# Side-chain substitutions in a minibinder for an archaeal DGC domain protein

The starting design is a 63-residue minibinder that sits against its target, an archaeal DGC domain protein, mainly through helices 2 and 3 and the loop between them. None of these binders has been made or assayed: all structures and outcomes are computed.

Target sequence: MKEPIERVTIAPCMGIGQTVAGVTRLAAYIVNEELLPDQTILLCIPALISGVIEDIDMAEVYPTIVIDGCNEKCGSHICHFCGIKPAARVYVPEIIHETRLSPGHTRQELEESGKELARVVAERVAIIAKGILDDPDYNFKVQKVNMHGLTHDPEIEKTLDYDCYDGFYKPKSMPEINLKDGEKYVAKVLCR

Starting design: SRYSDEEILERIRRRVREHGLSESQQEYADRMIDYFGRQPNPLHALVQSIYWVFGIDLRDLLQ

Co-folded model of the target and the binder:
Amino acid sequence: MKEPIERVTIAPCMGIGQTVAGVTRLAAYIVNEELLPDQTILLCIPALISGVIEDIDMAEVYPTIVIDGCNEKCGSHICHFCGIKPAARVYVPEIIHETRLSPGHTRQELEESGKELARVVAERVAIIAKGILDDPDYNFKVQKVNMHGLTHDPEIEKTLDYDCYDGFYKPKSMPEINLKDGEKYVAKVLCR
Amino acid sequence: SRYSDEEILERIRRRVREHGLSESQQEYADRMIDYFGRQPNPLHALVQSIYWVFGIDLRDLLQ
Repeated sequence: MKEPIERVTIAPCMGIGQTVAGVTRLAAYIVNEELLPDQTILLCIPALISGVIEDIDMAEVYPTIVIDGCNEKCGSHICHFCGIKPAARVYVPEIIHETRLSPGHTRQELEESGKELARVVAERVAIIAKGILDDPDYNFKVQKVNMHGLTHDPEIEKTLDYDCYDGFYKPKSMPEINLKDGEKYVAKVLCR
Repeated sequence: SRYSDEEILERIRRRVREHGLSESQQEYADRMIDYFGRQPNPLHALVQSIYWVFGIDLRDLLQ
């Protein structure tokens, strides 16, 4: 019997120039504070690449879900540089396409459409995270952060091939989560 | 951008080298530049990481 997964790490992209990065950050807060408190922990991507021990420890011992806000995919790139293979990625442009929700234009305070988009993103993240937490077949292997930016693991490098990489975790069935308004969320294939 | 990604990477290399980092910091910055430069869509993650780690503002190169 494998050890149960204690927590899932949520890593918003933390981009500084785009409103959609604020969507990823708000989504991470919704997951951590509303949807899956105690079962998730927030990873600060800037702290990870700066060598902060606490963030390194989280990235090494827990599976990480990266939330990339745009096609630059900074969260995934930085995880890759640090030698961290994400267990899953949530790609906000795909969700924008599916929902037609706009991140809006304001960075200090998201507009209503951006807040709504953040909630949809958070629900997708929470479904994946709960899927990992509850999956008896999921086998997380503790990782090693590499502060020199080199990795010899070609599987990690493949995680940057977002159009064709199919190794990200996908929930097998709808997990039980207290979604807003009591609605159940049916997971879809998270593909780019 | 009116410059290719390779030309922008060379400008990043030059500005970081001219910044006056310590020997160990410069080694880490060079590894970042080399690593990210080999990736698809490298520039945004690289510029943000250099800003976060070293305080060198290269955001003008991103447009």

On binder helix 2, Met32 and Phe36 share a hydrophobic patch formed by target Ile49 and Phe81, while Tyr35 lies against target His80. On helix 3, Trp52 meets target Met14, Ile45, Pro46 and Ile78. All substitutions are in the binder, and each variant is built on and compared with the reference, the best design so far.

## 1. p.Arg38Leu + p.Arg59Glu

With p.Arg38Leu + p.Arg59Glu, predicted binding holds steady. Loop position 38 only grazes the target with either side chain, and Glu59 gives up the arginine's contact with target Ile16. Both positions appear peripheral, and the starting design remains the reference.

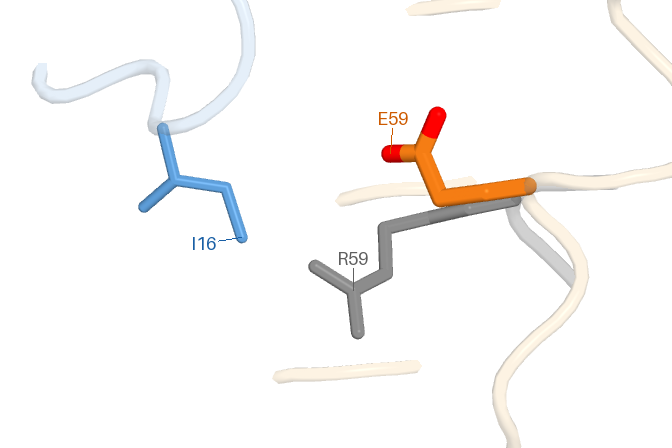
Substitution p.Arg59Glu near target Ile16, with the old side chain gray, the new one orange and the target blue. Here and below, any dashes link polar atoms that lie close in one sampled model; only those that persist from model to model count as bonds in the text.

## 2. p.Arg31Lys + p.Gln48Glu

The computed effect of p.Arg31Lys + p.Gln48Glu on binding is unfavorable. In the reference, Arg31 rests on target His148 and Gln48 hydrogen-bonds to the backbone of target Ile16. Glutamate lacks glutamine's hydrogen-bond donor, a possible cause, although the variant cannot be placed reliably.

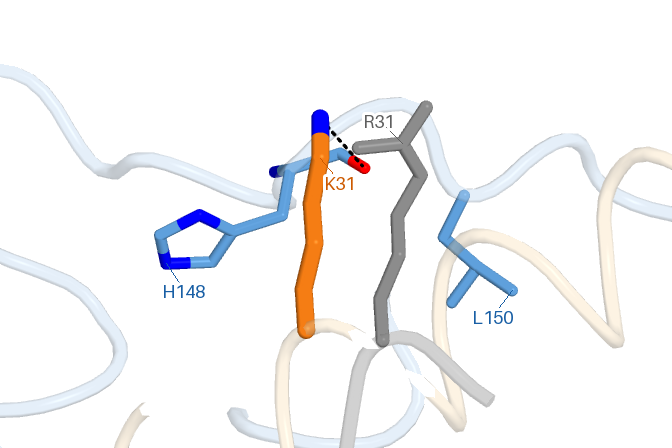
Substitution p.Arg31Lys beside target His148 and Leu150.

## 3. p.Met32Glu + p.His44Arg

The pair p.Met32Glu + p.His44Arg is expected to impair binding. The new contacts are uncertain, but His44 originally touches target Glu72 and Cys74, and Met32 covers target Ile49 and Phe81. Burying a carboxylate against that nonpolar patch would plausibly be costly.

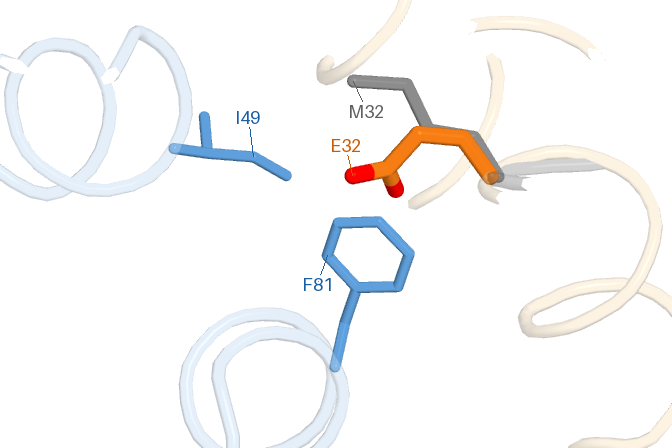
Substitution p.Met32Glu, overlaid on the reference pose, with target Ile49 and Phe81.

## 4. p.Tyr51Leu + p.Val53Met

Modelled target engagement with p.Tyr51Leu + p.Val53Met is reduced relative to the reference. No dependable arrangement emerges. Leucine may not reproduce the ring's contact with target Ile16, and methionine may be too long for valine's place against target Ile49 and Ser50.

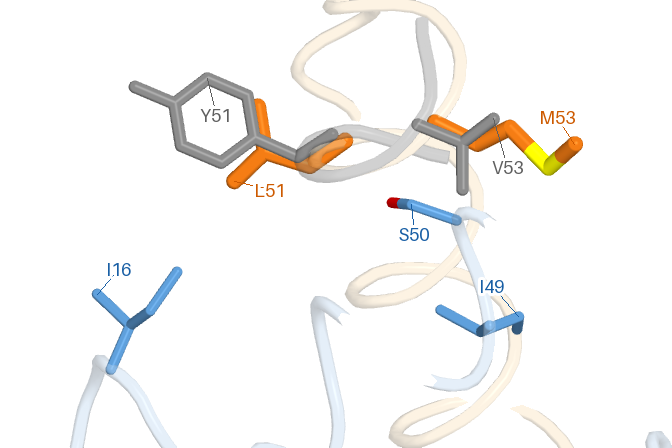
Substitutions p.Tyr51Leu + p.Val53Met with target Ile16, Ile49 and Ser50.

## 5. p.Gln48Met + p.Val53Leu

On introducing p.Gln48Met + p.Val53Leu, predicted binding drops. A methionine side chain cannot replace glutamine's hydrogen bond to target Ile16, and leucine may crowd target Ile49. With the binder's placement unresolved, either explanation is tentative.

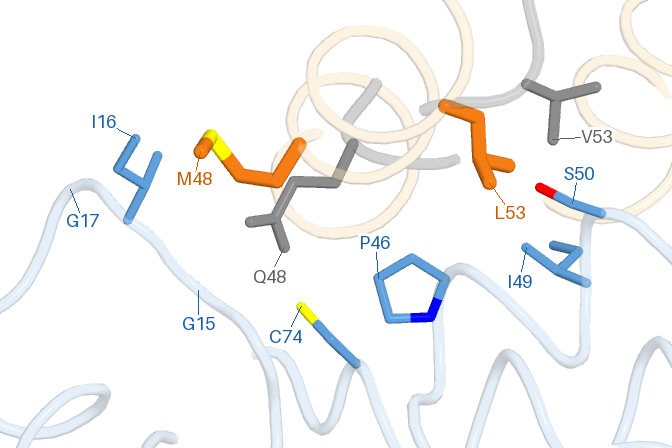
Substitutions p.Gln48Met + p.Val53Leu near target Ile16, Ile49 and Ser50.

## 6. p.Pro40Val + p.Ser49Thr

Once p.Pro40Val + p.Ser49Thr is made, the modelled interaction is undermined, and its geometry is unclear. Proline's rigidity may support the backbone hydrogen bond from binder position 40 to target His77. Binder Ser49 only brushes target Ile49 and Ile78, so its contacts explain little.

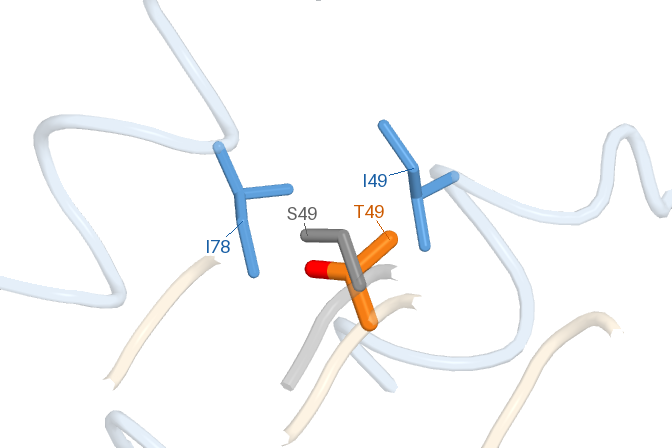
Substitution p.Ser49Thr beside target Ile49 and Ile78.

## 7. p.Met32Ala + p.Phe36Tyr

For p.Met32Ala + p.Phe36Tyr, the prediction is that binding deteriorates, with no trustworthy bound structure. Alanine removes most of the side chain covering target Ile49 and Phe81. Tyrosine adds a hydroxyl that may lack a partner where Phe36 meets target Ile49, His77 and Phe81.

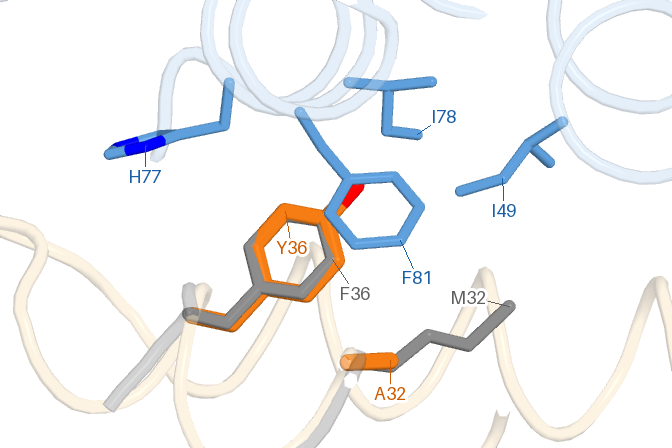
Substitutions p.Met32Ala + p.Phe36Tyr, overlaid on the reference pose, with target Ile49, His77 and Phe81.

## 8. p.Tyr35Phe + p.Trp52His

The computed effect of p.Tyr35Phe + p.Trp52His on binding is roughly null. Phe35 stays against target His80 and Phe81 without tyrosine's hydrogen bonds, while binder Gln39 gains one to target His80. His52 retains only target Pro46 from tryptophan's broad footprint. Opposing effects may cancel, and the starting design remains the reference.

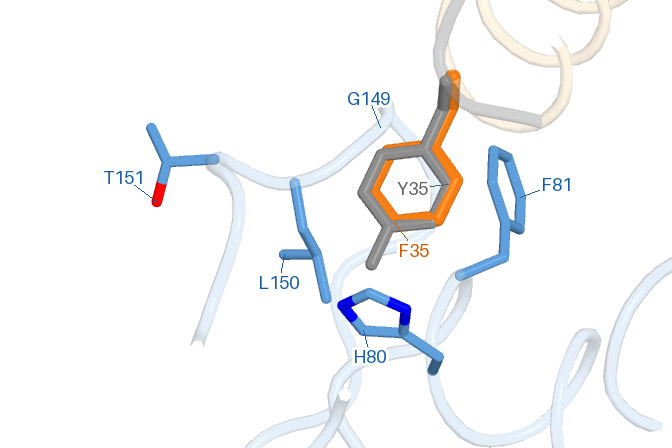
Substitution p.Tyr35Phe with target His80, Phe81 and Leu150.

## 9. p.Met32Phe + p.Phe36Tyr

The pair p.Met32Phe + p.Phe36Tyr is predicted to impair binding. A rigid ring may fit target Ile49 and Phe81 less well than flexible methionine, or the hydroxyl at binder position 36 may be responsible. The complex is too uncertain to distinguish these.

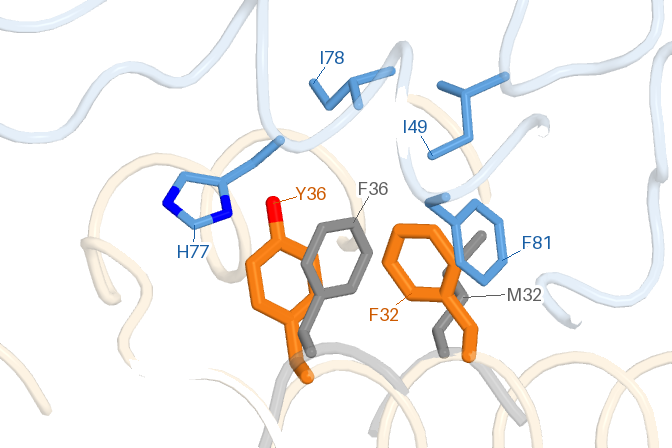
Substitutions p.Met32Phe + p.Phe36Tyr, overlaid on the reference pose, with target Ile49, His77 and Phe81.

## 10. p.Tyr35Phe + p.Asn41Lys

Modelled target engagement with p.Tyr35Phe + p.Asn41Lys is greatly improved, and this variant becomes the reference. Phe35 gives up the hydrogen bonds to target His80 but lies against target His80, Phe81, Leu150 and His152. Lys41 loses the backbone hydrogen bond to target His77 and has no stable partner.

Nearby, binder Pro40 and Pro42 settle against target His77 as Ala45 leaves it, and binder His44 gains a hydrogen bond to target Glu72. A reseated loop and a less polar ring may both contribute, but their effects are not separated.

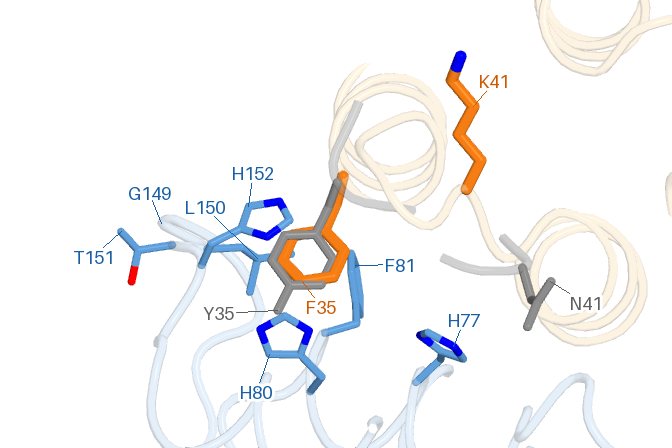
Substitutions p.Tyr35Phe + p.Asn41Lys with target His77, His80, Phe81 and His152.

## 11. p.Phe36Ser + p.Ala45Leu

On introducing p.Phe36Ser + p.Ala45Leu, predicted binding drops sharply, leaving the binder's position in doubt. Serine probably leaves a gap where the ring meets target Ile49, His77, Ile78 and Phe81. Leucine may overfill alanine's space against target Cys74.

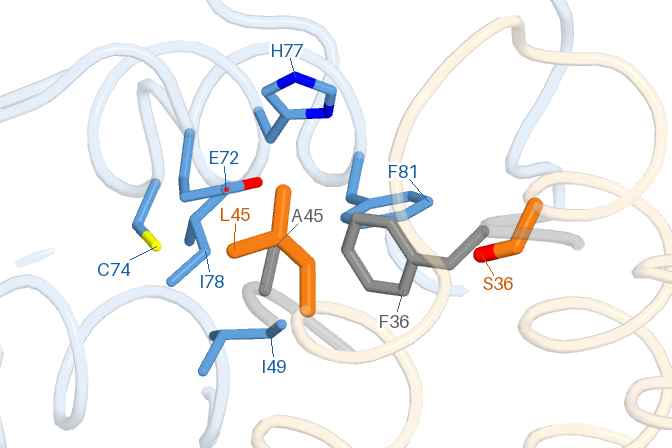
Substitutions p.Phe36Ser + p.Ala45Leu near target Ile49, Cys74 and Phe81.

## 12. p.Phe35Gln + p.Phe36Tyr

Once p.Phe35Gln + p.Phe36Tyr is made, the computed interaction is severely undermined. Both reference phenylalanines touch target Phe81, and both replacements are more polar. This suggests a need for nonpolar cover, although the new contacts cannot be assigned.

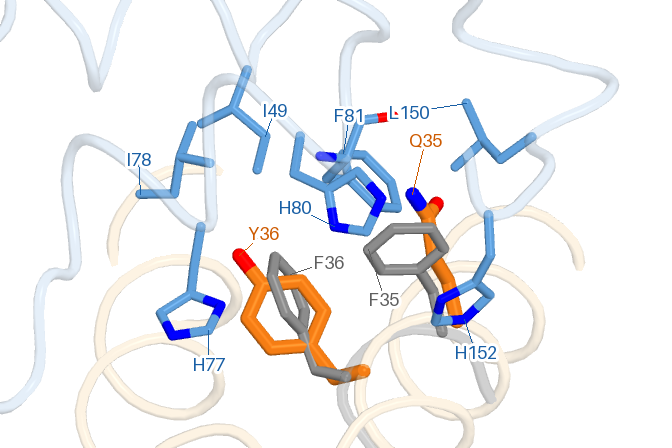
Substitutions p.Phe35Gln + p.Phe36Tyr, overlaid on the reference pose, with target Ile49, His80 and Phe81.

## 13. p.Pro42Ser + p.Ala45Arg

With p.Pro42Ser + p.Ala45Arg, predicted binding deteriorates greatly, and no clear binding mode remains. Serine removes the proline ring resting on target His77, while arginine probably brings too much bulk and charge to the contact with target Cys74.

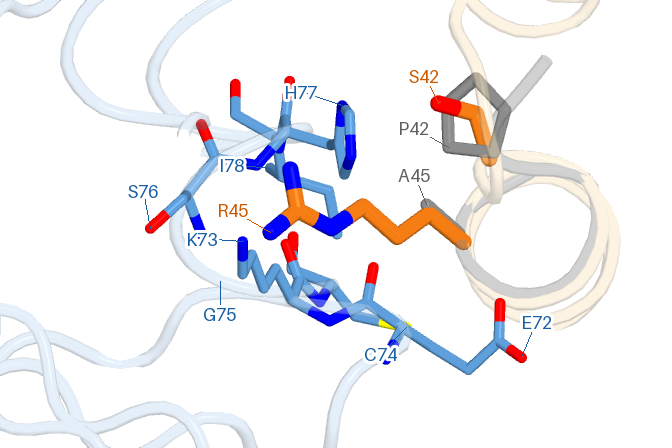
Substitutions p.Pro42Ser + p.Ala45Arg, overlaid on the reference pose, with target Cys74 and His77.

## 14. p.Phe36Tyr + p.Ala45Ile

The modelled effect of p.Phe36Tyr + p.Ala45Ile on binding is strongly unfavorable. The geometry is unreliable, but branched isoleucine may crowd target Cys74, and the hydroxyl may again disturb the patch around target Phe81.

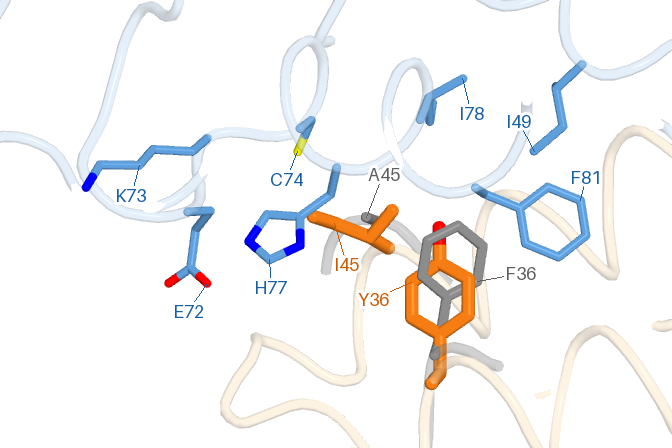
Substitutions p.Phe36Tyr + p.Ala45Ile beside target Cys74, His77 and Phe81.

## 15. p.Gln39Glu + p.Trp52Phe

The pair p.Gln39Glu + p.Trp52Phe is expected to improve binding and is carried into the reference. Phe52 keeps tryptophan's contacts with target Met14, Pro46 and Ile78 and adds target Ile49, suggesting that the smaller ring fits better. Binder Ala45 regains target His77, while binder Pro40 and Val53 lose target His77 and Ser50, respectively. Neither side chain at position 39 makes lasting contact, though a charge effect remains possible.

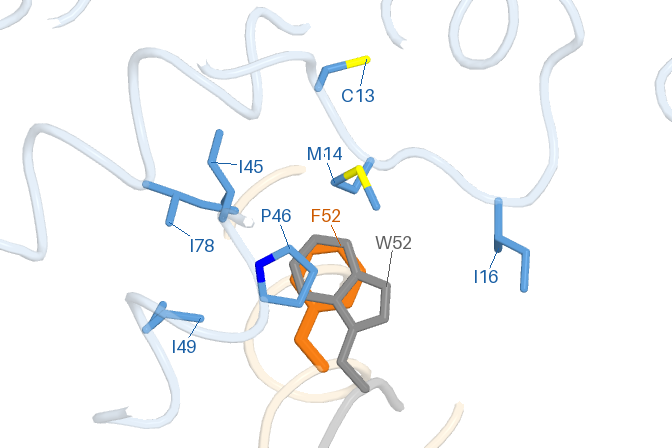
Substitution p.Trp52Phe among target Met14, Pro46, Ile49 and Ile78.

## 16. p.Arg31Leu + p.Phe35Leu

Computed target engagement with p.Arg31Leu + p.Phe35Leu is greatly reduced, and the complex is poorly defined. Leucine cannot supply arginine's hydrogen bond to the backbone of target His148. At position 35, it probably covers target His80 and Phe81 less well than a flat ring.

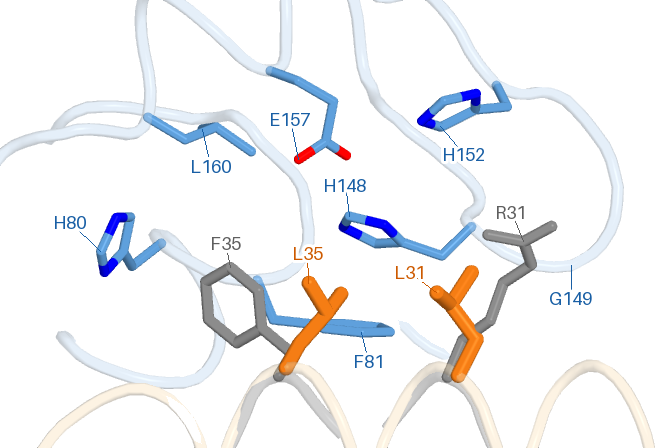
Substitutions p.Arg31Leu + p.Phe35Leu, overlaid on the reference pose, with target His80, Phe81 and His148.

## 17. p.Tyr28Phe + p.Phe52His

On introducing p.Tyr28Phe + p.Phe52His, predicted binding drops. Phe28 still touches target Phe81 and Met147 but loses the hydrogen bond to the backbone of target Ile49. As in variant 8, His52 reaches only target Pro46, suggesting that a small polar ring underfills this hydrophobic site.

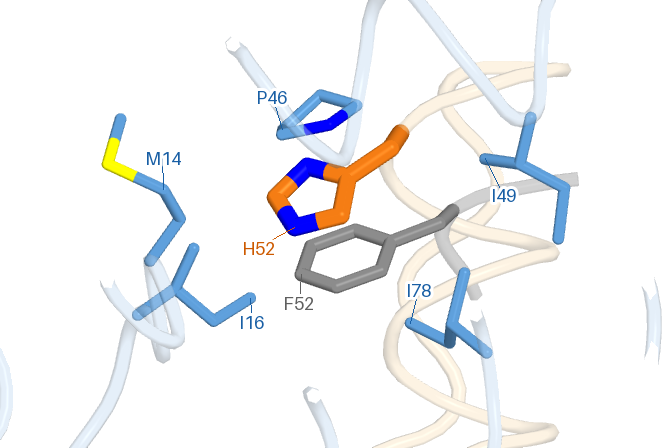
Substitution p.Phe52His among target Met14, Pro46, Ile49 and Ile78.

## 18. p.Phe35Tyr + p.Phe52Ile

Once p.Phe35Tyr + p.Phe52Ile is made, the modelled interaction is much weakened. Tyr35 restores a hydrogen bond to target His80, but Ile52 keeps only target Pro46, and binder Ala45 loses target His77. Lost hydrophobic contact may account for this, and variants 8 and 10 are consistent with the hydroxyl carrying its own cost.

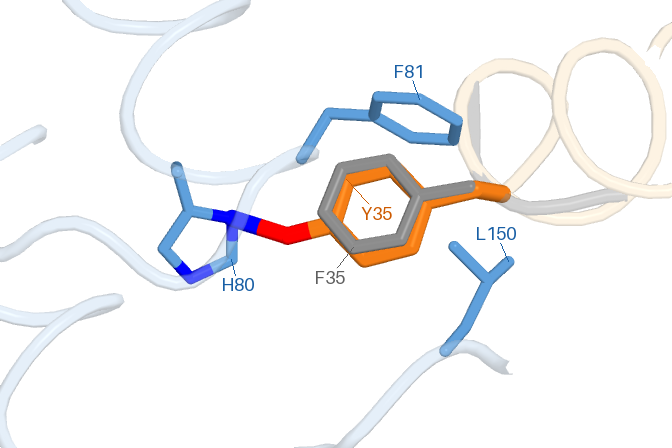
Substitution p.Phe35Tyr with target His80, Phe81 and Leu150, the reference binder overlaid on the variant's pose.

## The final design and the target's preferences

The best design is variant 15, carrying p.Tyr35Phe + p.Gln39Glu + p.Asn41Lys + p.Trp52Phe. It is predicted to bind far better than the starting design, through a confidently modelled interface.

Final sequence: SRYSDEEILERIRRRVREHGLSESQQEYADRMIDFFGREPKPLHALVQSIYFVFGIDLRDLLQ

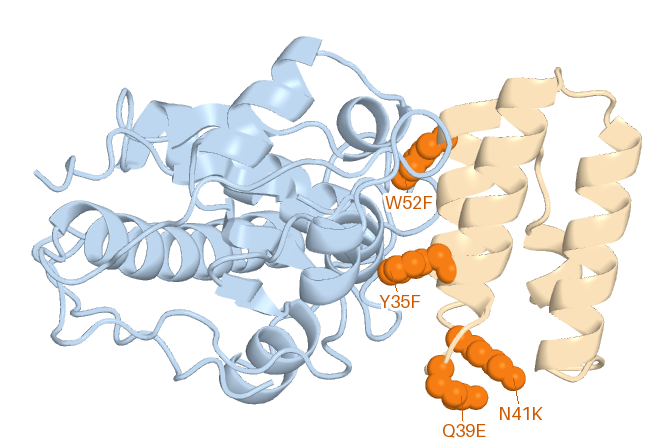
The final complex, with the target pale blue, the binder pale orange and side chains that differ from the start as orange spheres.

Because substitutions come in pairs, preferences at single positions are inferences. The predictions favor a nonpolar center on the binder: Met32 against target Ile49 and Phe81, Phe35 against target His80 and Phe81, Phe36 against target His77, Ile78 and Phe81, and Phe52 among target Met14, Pro46, Ile49 and Ile78. Compact binder residues Pro42, Ala45 and Val53 complete the fit. Around this center, binder Tyr28 and Arg31 hydrogen-bond to the target backbone at Ile49 and His148, and His44 bonds to target Glu72. Binder Glu39 and Lys41 accompany predicted gains without steady contacts of their own.

The predictions disfavor added polarity at binder positions 32, 35 and 36, larger side chains at 45 and 53, and histidine or isoleucine at 52. At the center of this site, they favor a well-fitted nonpolar ring over a larger ring or an extra hydrogen bond.